A tryptophan on one of the target's helices is the landmark of this site, sitting beside a run of strands rich in tyrosine and glutamine. The target is a YchJ-like middle NTF2-like domain-containing protein from Legionellales, possibly just one domain of it, and the binder is an antibody Fv.

Target: MMCPCCSSKTYDACCKSYLDGKQIPPTAEALMRSRYTAYSLANINYIADTMKEQALEGFDSKDAKAWAEQVQWQKLDVLNSHEQEDRATVEFRAYYVYNGKLQVMQENSVFRRILGRWYYIGTA

Starting Fv: VH: EVQLVESGGGLVQPGGSLRLSCAASGFTINDYEIHWVRQAPGKGLEWVAYIYARDDITYYADSVKGRFTISADTSKNTAYLQMNSLRAEDTAVYYCARAPINHFGPGNYLQYWGQGTLVTVSS VL: DIQMTQSPSSLSASVGDRVTITCRASQSIFPFLAWYQQKPGKAPKLLIYSATSLQSGVPSRFSGSRSGTDFTLTISSLQPEDFATYYCQQGLGLPLTFGQGTKVEIK

Structure prediction before any mutation:
């Protein structure tokens, strides 16, 4: 019911419209949160459709889906968000459980807006 | 610049104790996973322990569980490995290591390493 | 625990040679595999993460590839500074586990 991205909104009021393709994320942070939600739901089509450039290197949809189904995302903290024209960075900390162990990942992700849409392009 | 400096290694008898330090600079230790990895003379690498100090999450290799305790003192920006009930097979160079600042996905990779500190457990 | 089987344990090569080192995981680890270089008396140095991604500052002659649970590190043209021991490491889960290492020696 609550959105997985930890925005304190319901899924229906937050990421659902983005994942359903009814609206596009207006900011890089909104895109990043929607990609986190997509991973938590194993919606790999959305992941594939929202990335370009470095992010596509080595990406395998079957692999990503199998991995996403074995990981339980617990919490997302957005630490910093910086946007300048058609470029942005979003730094976040995400908590996940794999094989019964709670672990943490942190990334400063780079985004570009191309033809009015934000895409994940890699790490800073 | 990110740096990790280990200290506290030395010669110790079987059954003895030793505390290793990993002094961090260029980043706040509370915000990153810190690992200990050891290497016996002429041998390969063996993971020992993990701490994420912000949330006090710790894990240990089975070979050291119950004997070693990883901890951190954020005011000193330093991680520790308390080693008790030492055995000859604990003889190794001990490295502390940190994950990359930026990595893709949940992978546990070790970008920054200290120089290592030698622990010799011998009669 | 996830076992990493690395081969060969050692090899001899000349400057300019193409060198390949392989590592097999005992289960799927997806792309969560790293390669390290270690010179005598020094700490390991991260070369490759996520199976194929080159760490910043690492020469482009190093590359990684994956086929299922088999992973390969390739040095396209061996240089004098590349004589070292190489380790693979799975990063999917704790405990982290390493291959036994491959010593690359000058012929």
């Amino acid at each position: 019911m609550m959105c997985p991205c930890c925005s304190s909104k319901t899924y229906d009021a937050c990421c659902k419209s983005y994942l359903d393709g009814k609206q596009i994320p207006p900011t890089a942070e909104a895109l990043m949160r929607s990609r986190y939600t997509a991973y938590s739901l194993a919606n790999i089509n959305y992941i594939a459709d929202t990335m370009k450039e470095q992010a596509l290197e080595g990406f395998d949809s079957k692999d990503a889906k199998a991995w996403a189904e074995q990981v339980q995302w617990q919490k997302l903290d957005v630490l910093n968000s910086h946007e300048q024209e058609d470029r942005a960075t979003v730094e976040f900390r995400a908590y996940y459980v794999y094989n019964g162990k709670l672990q943490v990942m942190q990334e400063n992700s780079v985004f570009r807006r191309i033809l009015g849409r934000w895409y994940y392009i890699g790490t800073a | 610049e990110v740096q990790l400096v280990e200290s506290g290694g030395g010669l110790v008898q079987p059954g003895g104790s030793l505390r290793l330090s990993c002094a961090a600079s260029g980043f706040t230790i509370n915000d990153y996973e810190i690992h200990w990895v050891r290497q016996a003379p002429g041998k390969g690498l063996e993971w020992v322990a993990y701490i994420y100090a912000r949330d006090d999450i710790t894990y240990y290799a089975d070979s050291v569980k119950g004997r070693f305790t990883i901890s951190a003192d954020t005011s000193k920006n330093t991680a520790y490995l308390q080693m008790n009930s030492l055995r000859a097979e604990d003889t190794a160079v001990y490295y502390c290591a940190r994950a990359p600042i930026n990595h893709f996905g949940p992978g546990n990779y070790l970008q920054y390493w200290g120089q290592g500190t030698l622990v010799t457990v011998s009669s | 625990d996830i076992q990493m089987t690395q081969s060969p344990s050692s090899l001899s090569a000349s400057v300019g040679d193409r060198v390949t080192i392989t590592c097999r995981a005992s289960q799927s680890i997806f792309p969560f595999l790293a390669w390290y270089q270690q010179k005598p008396g020094k700490a390991p140095k991260l070369l490759i993460y996520s199976a194929t991604s080159l760490q910043s500052g690492v020469p482009s002659r190093f590359s990684g590839s994956r086929s299922g649970t088999d992973f390969t590190l390739t040095i396209s043209s061996l240089q004098p500074e590349d004589f070292a021991t190489y380790y693979c490491q799975q990063g999917l889960g704790l405990p982290l586990t390493f291959g036994q290492g491959t010593k690359v020696e000058i012929k």

All structures and binding changes here come from a computational model, and none has been observed experimentally. Binder residues are marked HC or LC and numbered sequentially along each chain; unmarked residues are the target's. Initially, the LC covers that tryptophan, W67, while HC CDR2 lies against R93, Y95 and K101 to V104. Each round modifies the best design so far, the parent.

Round 1 combines LC F30N and LC L94R. The phenylalanine rests on D63, A66 and W67, and the leucine on K101 and Q103. My read of the prediction is a large loss in affinity. No reliable pose emerges. Asparagine probably covers the helix poorly, and arginine would bring positive charge near K101.

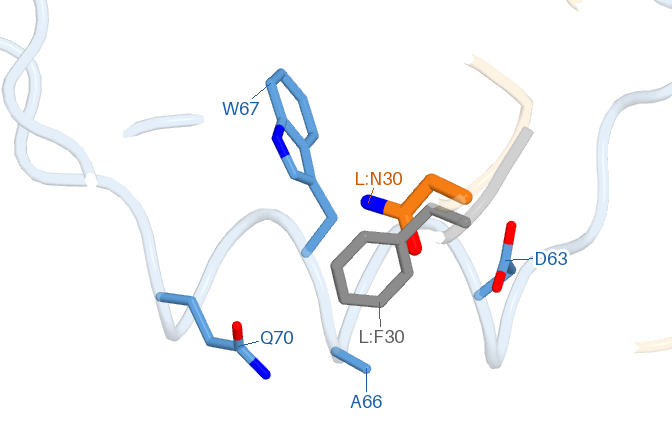
LC F30N overlaid on the parent's pose near D63, A66, W67 and Q70, with the old side chain gray, the new one orange and the target's residues blue. Throughout, dashed lines are the polar contacts of just the one model drawn; the description keeps to bonds found in a majority of the models.

Round 2 tries HC P106D with LC F30D. Both original residues touch W67, and the proline also meets Y96 through packing and a backbone hydrogen bond. Modelled with the target, this variant seems a much weaker binder. Its placement is uncertain, but carboxylates are unlikely partners for an aromatic patch, especially beside acidic D63.

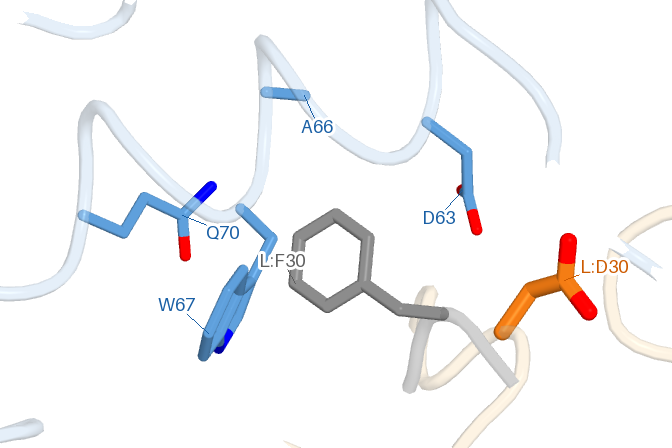
LC F30D on the parent's pose, with D63, A66, W67 and Q70.

Round 3 pairs HC Y50F, which only brushes Q103 and V104, with LC G93S, at the edge of Y98. The model expects binding to fall sharply. HC F50 keeps no steady contact, LC S93 packs against Y98, and HC P106 leaves Y96. These contacts don't readily explain so large a drop.

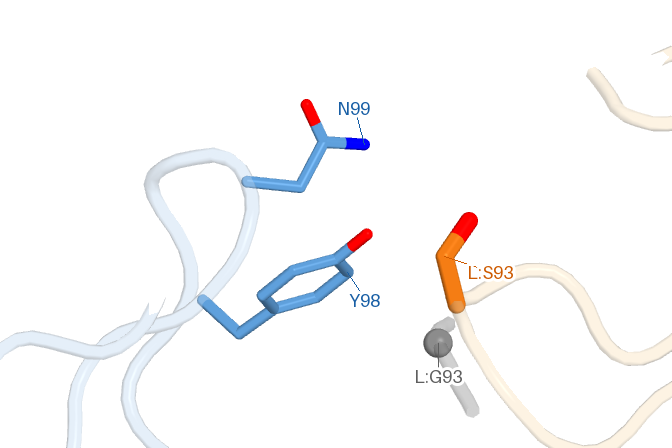
LC G93S beside Y98 and N99.

Round 4 makes HC D55V and HC H103I. The aspartate packs against Y95 and hydrogen-bonds to it; the histidine skims M105, Q106, E107 and T123. Predicted affinity drops steeply, and the complex cannot be placed with confidence. Valine's inability to make that hydrogen bond is one plausible cause.

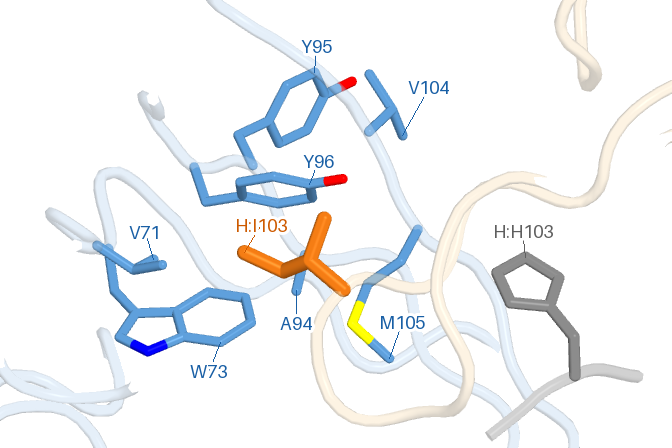
HC H103I on the parent's pose, near W73, Y95, Y96, V104 and M105.

Round 5 brings HC Y59K and LC Y49H. HC Y59 lies against K101 and hydrogen-bonds to the L102 backbone, whereas framework residue LC Y49 hardly reaches Q54. The modelled variant looks far weaker, with no dependable pose. I suspect the lysine, which replaces a well-placed ring with a like charge beside K101.

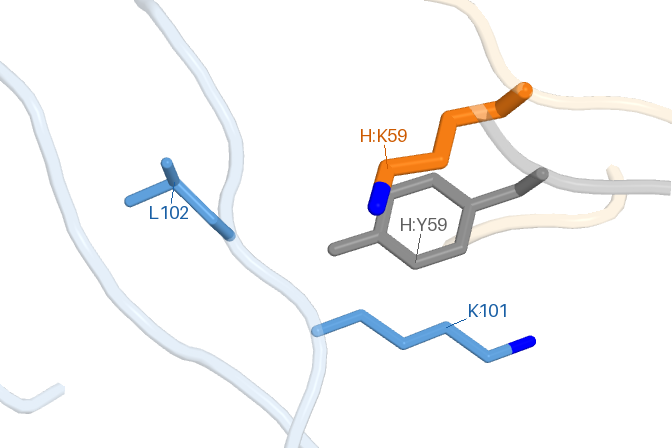
HC Y59K with K101 and L102.

In round 6, LC F32I replaces a ring lying on W67, and LC G93Q adds a side chain near Y98. The model expects a major fall in binding. The glutamine packs on Y98 and hydrogen-bonds to N99, but the isoleucine only grazes W67. The new contacts may not repay the lost aromatic packing.

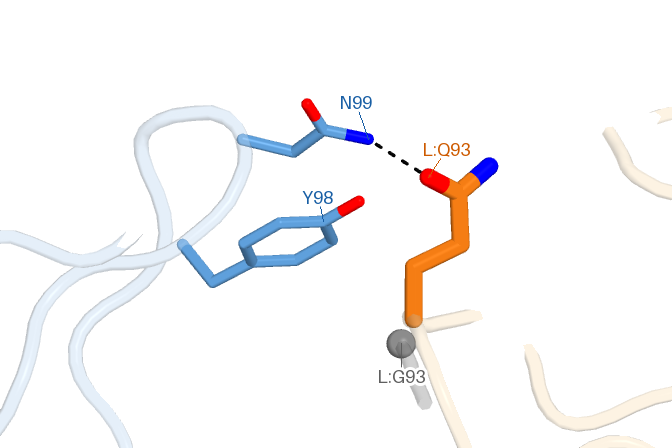
LC G93Q beside Y98 and N99.

Round 7 tests HC Y59Q, at the K101 and L102 contact, with LC L92I, which sits on Y98. I read the prediction as a heavy loss in affinity. LC I92 reaches W67 as well as Y98, but HC Q59 scarcely meets its partners and HC P106 leaves Y96. Glutamine probably cannot match tyrosine's reach and flat surface.

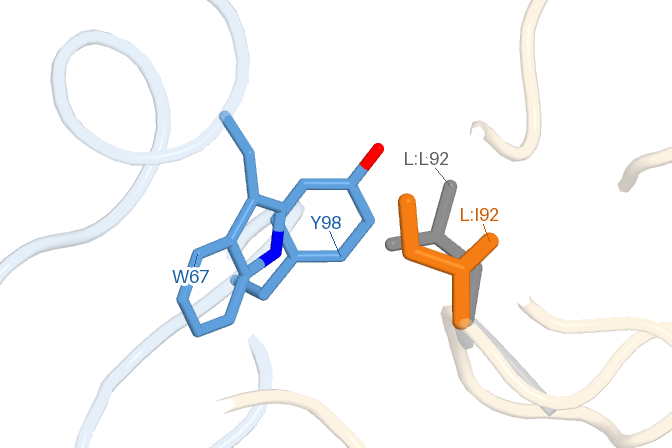
LC L92I with W67 and Y98.

Round 8 combines HC I101P, where isoleucine just brushes Q106, with LC F30Y on the helix patch. In the modelled complex, this appears a stronger binder, and it becomes the parent. HC P101 packs against E107, while LC Y30 retains D63, A66 and W67. HC E33 gains a hydrogen bond to Q103, although HC P106 again leaves Y96. Proline may reshape HC CDR3 while tyrosine preserves the aromatic cover, but their contributions can't be separated.

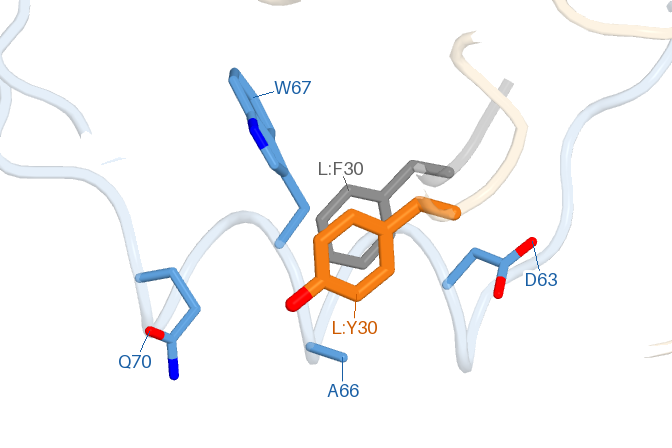
LC F30Y against D63, A66, W67 and Q70.

Round 9 makes HC F104I and LC L94F. In this parent, HC F104 nestles among Y36, Y39, W73 and F92, and LC L94 touches K101 and Q103. The model expects binding to hold, and the parent stays. HC I104 has no stable contact, while LC F94 keeps the leucine's partners. The pose shifts, and new HC H103 contacts with M105 and Q106 may offset the loss.

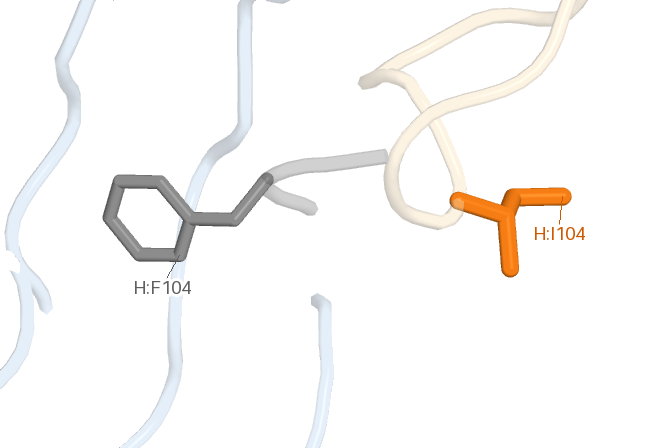
HC F104I with the parent overlaid on the new pose, and no target residue near enough to draw.

Round 10 introduces HC N102G and HC F104G. The asparagine lightly touches F92, M105 and E107, and the phenylalanine occupies its aromatic cluster. The predicted result is lower affinity. The glycine backbones hydrogen-bond to T123 and E107 respectively, but LC Y30 slips off A66 and W67. Extra loop flexibility could be part of the cost.

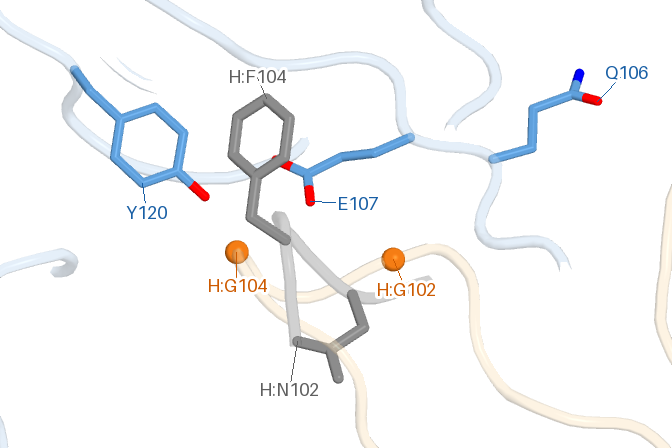
HC N102G and HC F104G near Q106, E107 and Y120, with the parent overlaid on the new pose.

Round 11 couples HC H103S with LC L94F, again at K101 and Q103. The histidine packs against E107 and Y120, with its backbone hydrogen-bonded to E107. This variant is modelled as a much weaker binder. Serine keeps that bond but loses the E107 packing, LC F94 loses K101, and HC E33 loses its bonds to Q103 and V104. Since LC L94F was tolerated in round 9, I suspect the serine, though that round's shifted pose clouds the comparison.

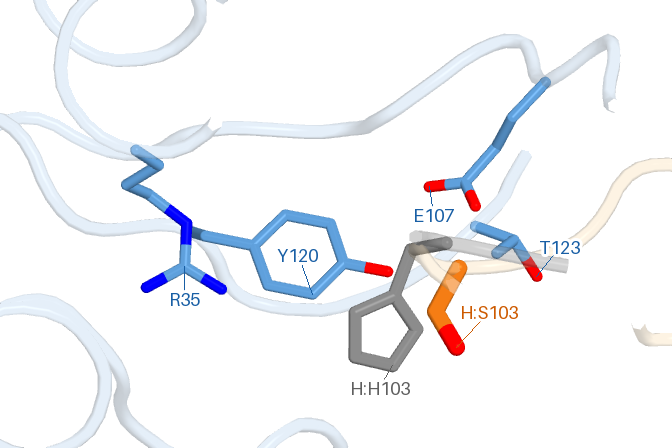
HC H103S among R35, E107, Y120 and T123.

Round 12 tries HC E33Q and LC P31S. The glutamate hydrogen-bonds to Q103 and the V104 backbone, and the proline rests on D63. The model expects binding to fall. HC Q33 keeps only the V104 bond, the LC S31 backbone bonds to D63, and LC Y30 leaves W67. Loosening LC CDR1 by removing its proline may contribute.

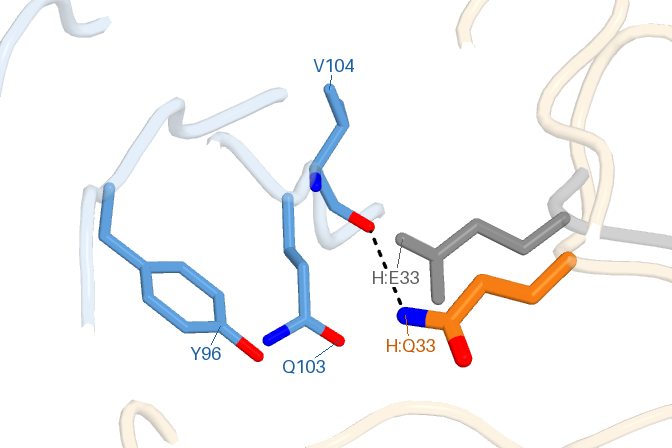
HC E33Q with Y96, Q103 and V104.

Round 13 makes LC L92W and LC G93V, where leucine packs against Y98 and glycine lies at its fringe. My read is a large predicted loss in affinity. There is no trustworthy pose, but the added bulk may crowd LC CDR3 against Y98.

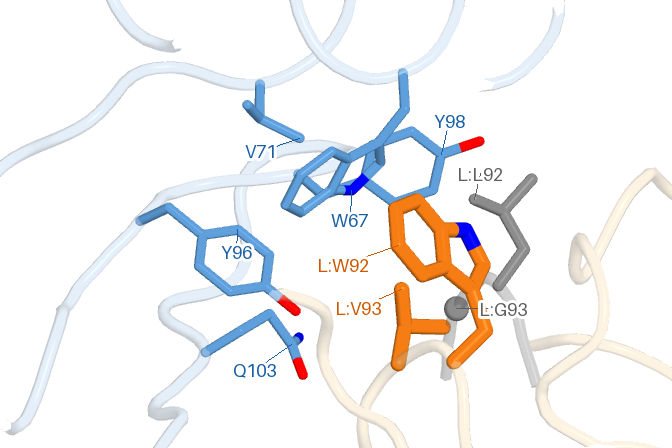
LC L92W and LC G93V near W67, V71, Y96, Y98 and Q103.

Round 14 pairs HC P101Y, at the E107 contact, with HC F104M, in the aromatic cluster. The modelled variant appears to bind more strongly and becomes the parent. HC Y101 hydrogen-bonds to E91 and packs along E91, Q106 and N108, while HC M104 merely skims E107 and T123. HC N102 bonds to the N108 and A124 backbones, though HC E33 gives up its hydrogen bonds. Tyrosine's ring and hydroxyl seem suited to this polar surface, but neither substitution is tested alone.

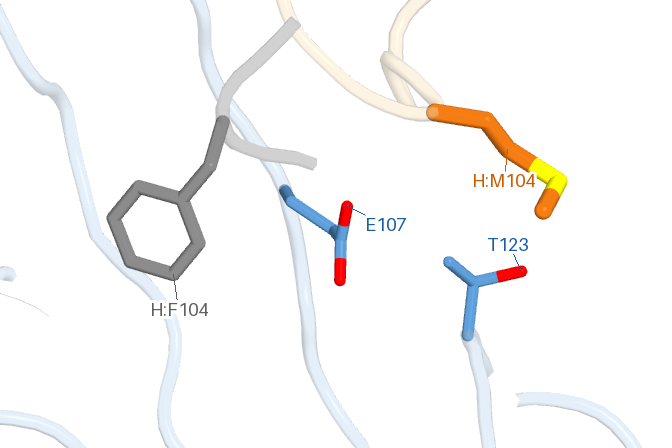
HC F104M near E107 and T123, with the parent overlaid on the new pose.

Round 15 tests HC E33M and HC Y52I. Both original residues touch V104, and the tyrosine also packs on Y95 and hydrogen-bonds to R93. The model expects binding to drop sharply and finds no convincing pose. Isoleucine presumably cannot replace either the ring or its hydroxyl.

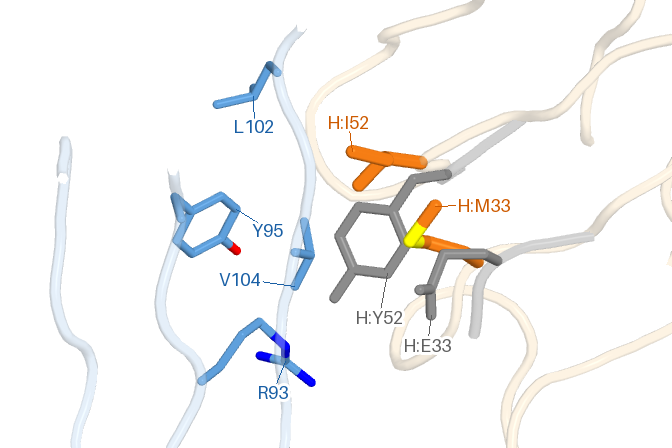
HC Y52I and HC E33M with R93, Y95, L102 and V104.

Round 16 combines HC Y59I, at K101 and L102, with LC L92F, on Y98. The prediction is a severe loss in affinity, without a reliable pose. Isoleucine cannot make tyrosine's hydrogen bond to the L102 backbone, and phenylalanine may fit poorly where leucine sat.

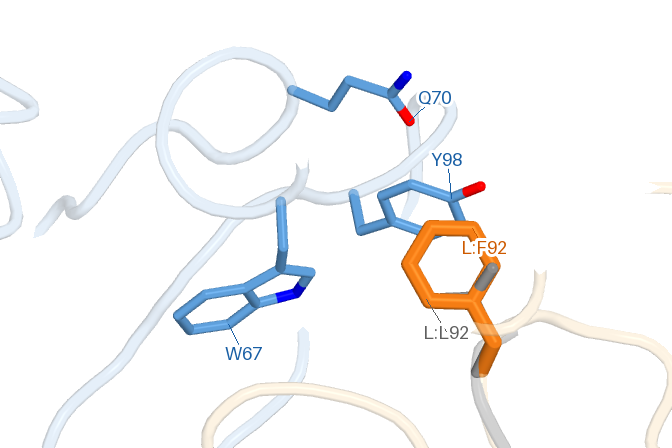
LC L92F on the parent's pose, with W67, Q70 and Y98.

The best design overall is the round 14 variant, carrying HC I101Y, HC F104M and LC F30Y relative to the start. It is predicted to bind better than the starting Fv, with a confidently modelled interface.

Final Fv: VH: EVQLVESGGGLVQPGGSLRLSCAASGFTINDYEIHWVRQAPGKGLEWVAYIYARDDITYYADSVKGRFTISADTSKNTAYLQMNSLRAEDTAVYYCARAPYNHMGPGNYLQYWGQGTLVTVSS VL: DIQMTQSPSSLSASVGDRVTITCRASQSIYPFLAWYQQKPGKAPKLLIYSATSLQSGVPSRFSGSRSGTDFTLTISSLQPEDFATYYCQQGLGLPLTFGQGTKVEIK

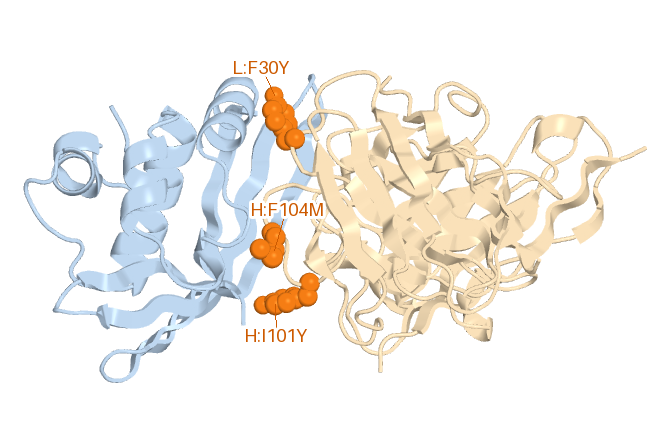
The final complex, with the target pale blue, the binder pale orange and side chains that differ from the start as orange spheres.

Because every round changes a pair of residues, individual preferences remain inferences. The predictions favor aromatic cover on the W67 helix from LC Y30 and LC F32, with HC P106 alongside and LC R66 forming a salt bridge to D63. On the strands, they favor side chains that both pack and hydrogen-bond: HC Y52 at R93 and Y95, HC D55 at Y95, HC Y59 at K101 and L102, and HC Y101 at E91. HC N102 and HC H103 add hydrogen bonds to the target's backbone, while HC 104 can do without a ring.

Near Y98, the predictions favor keeping LC L92 and LC G93, since every variant altering either fares much worse, as does every variant replacing HC Y59. They also argue against small polar residues at LC 30, acids on the W67 patch and positive charge beside K101.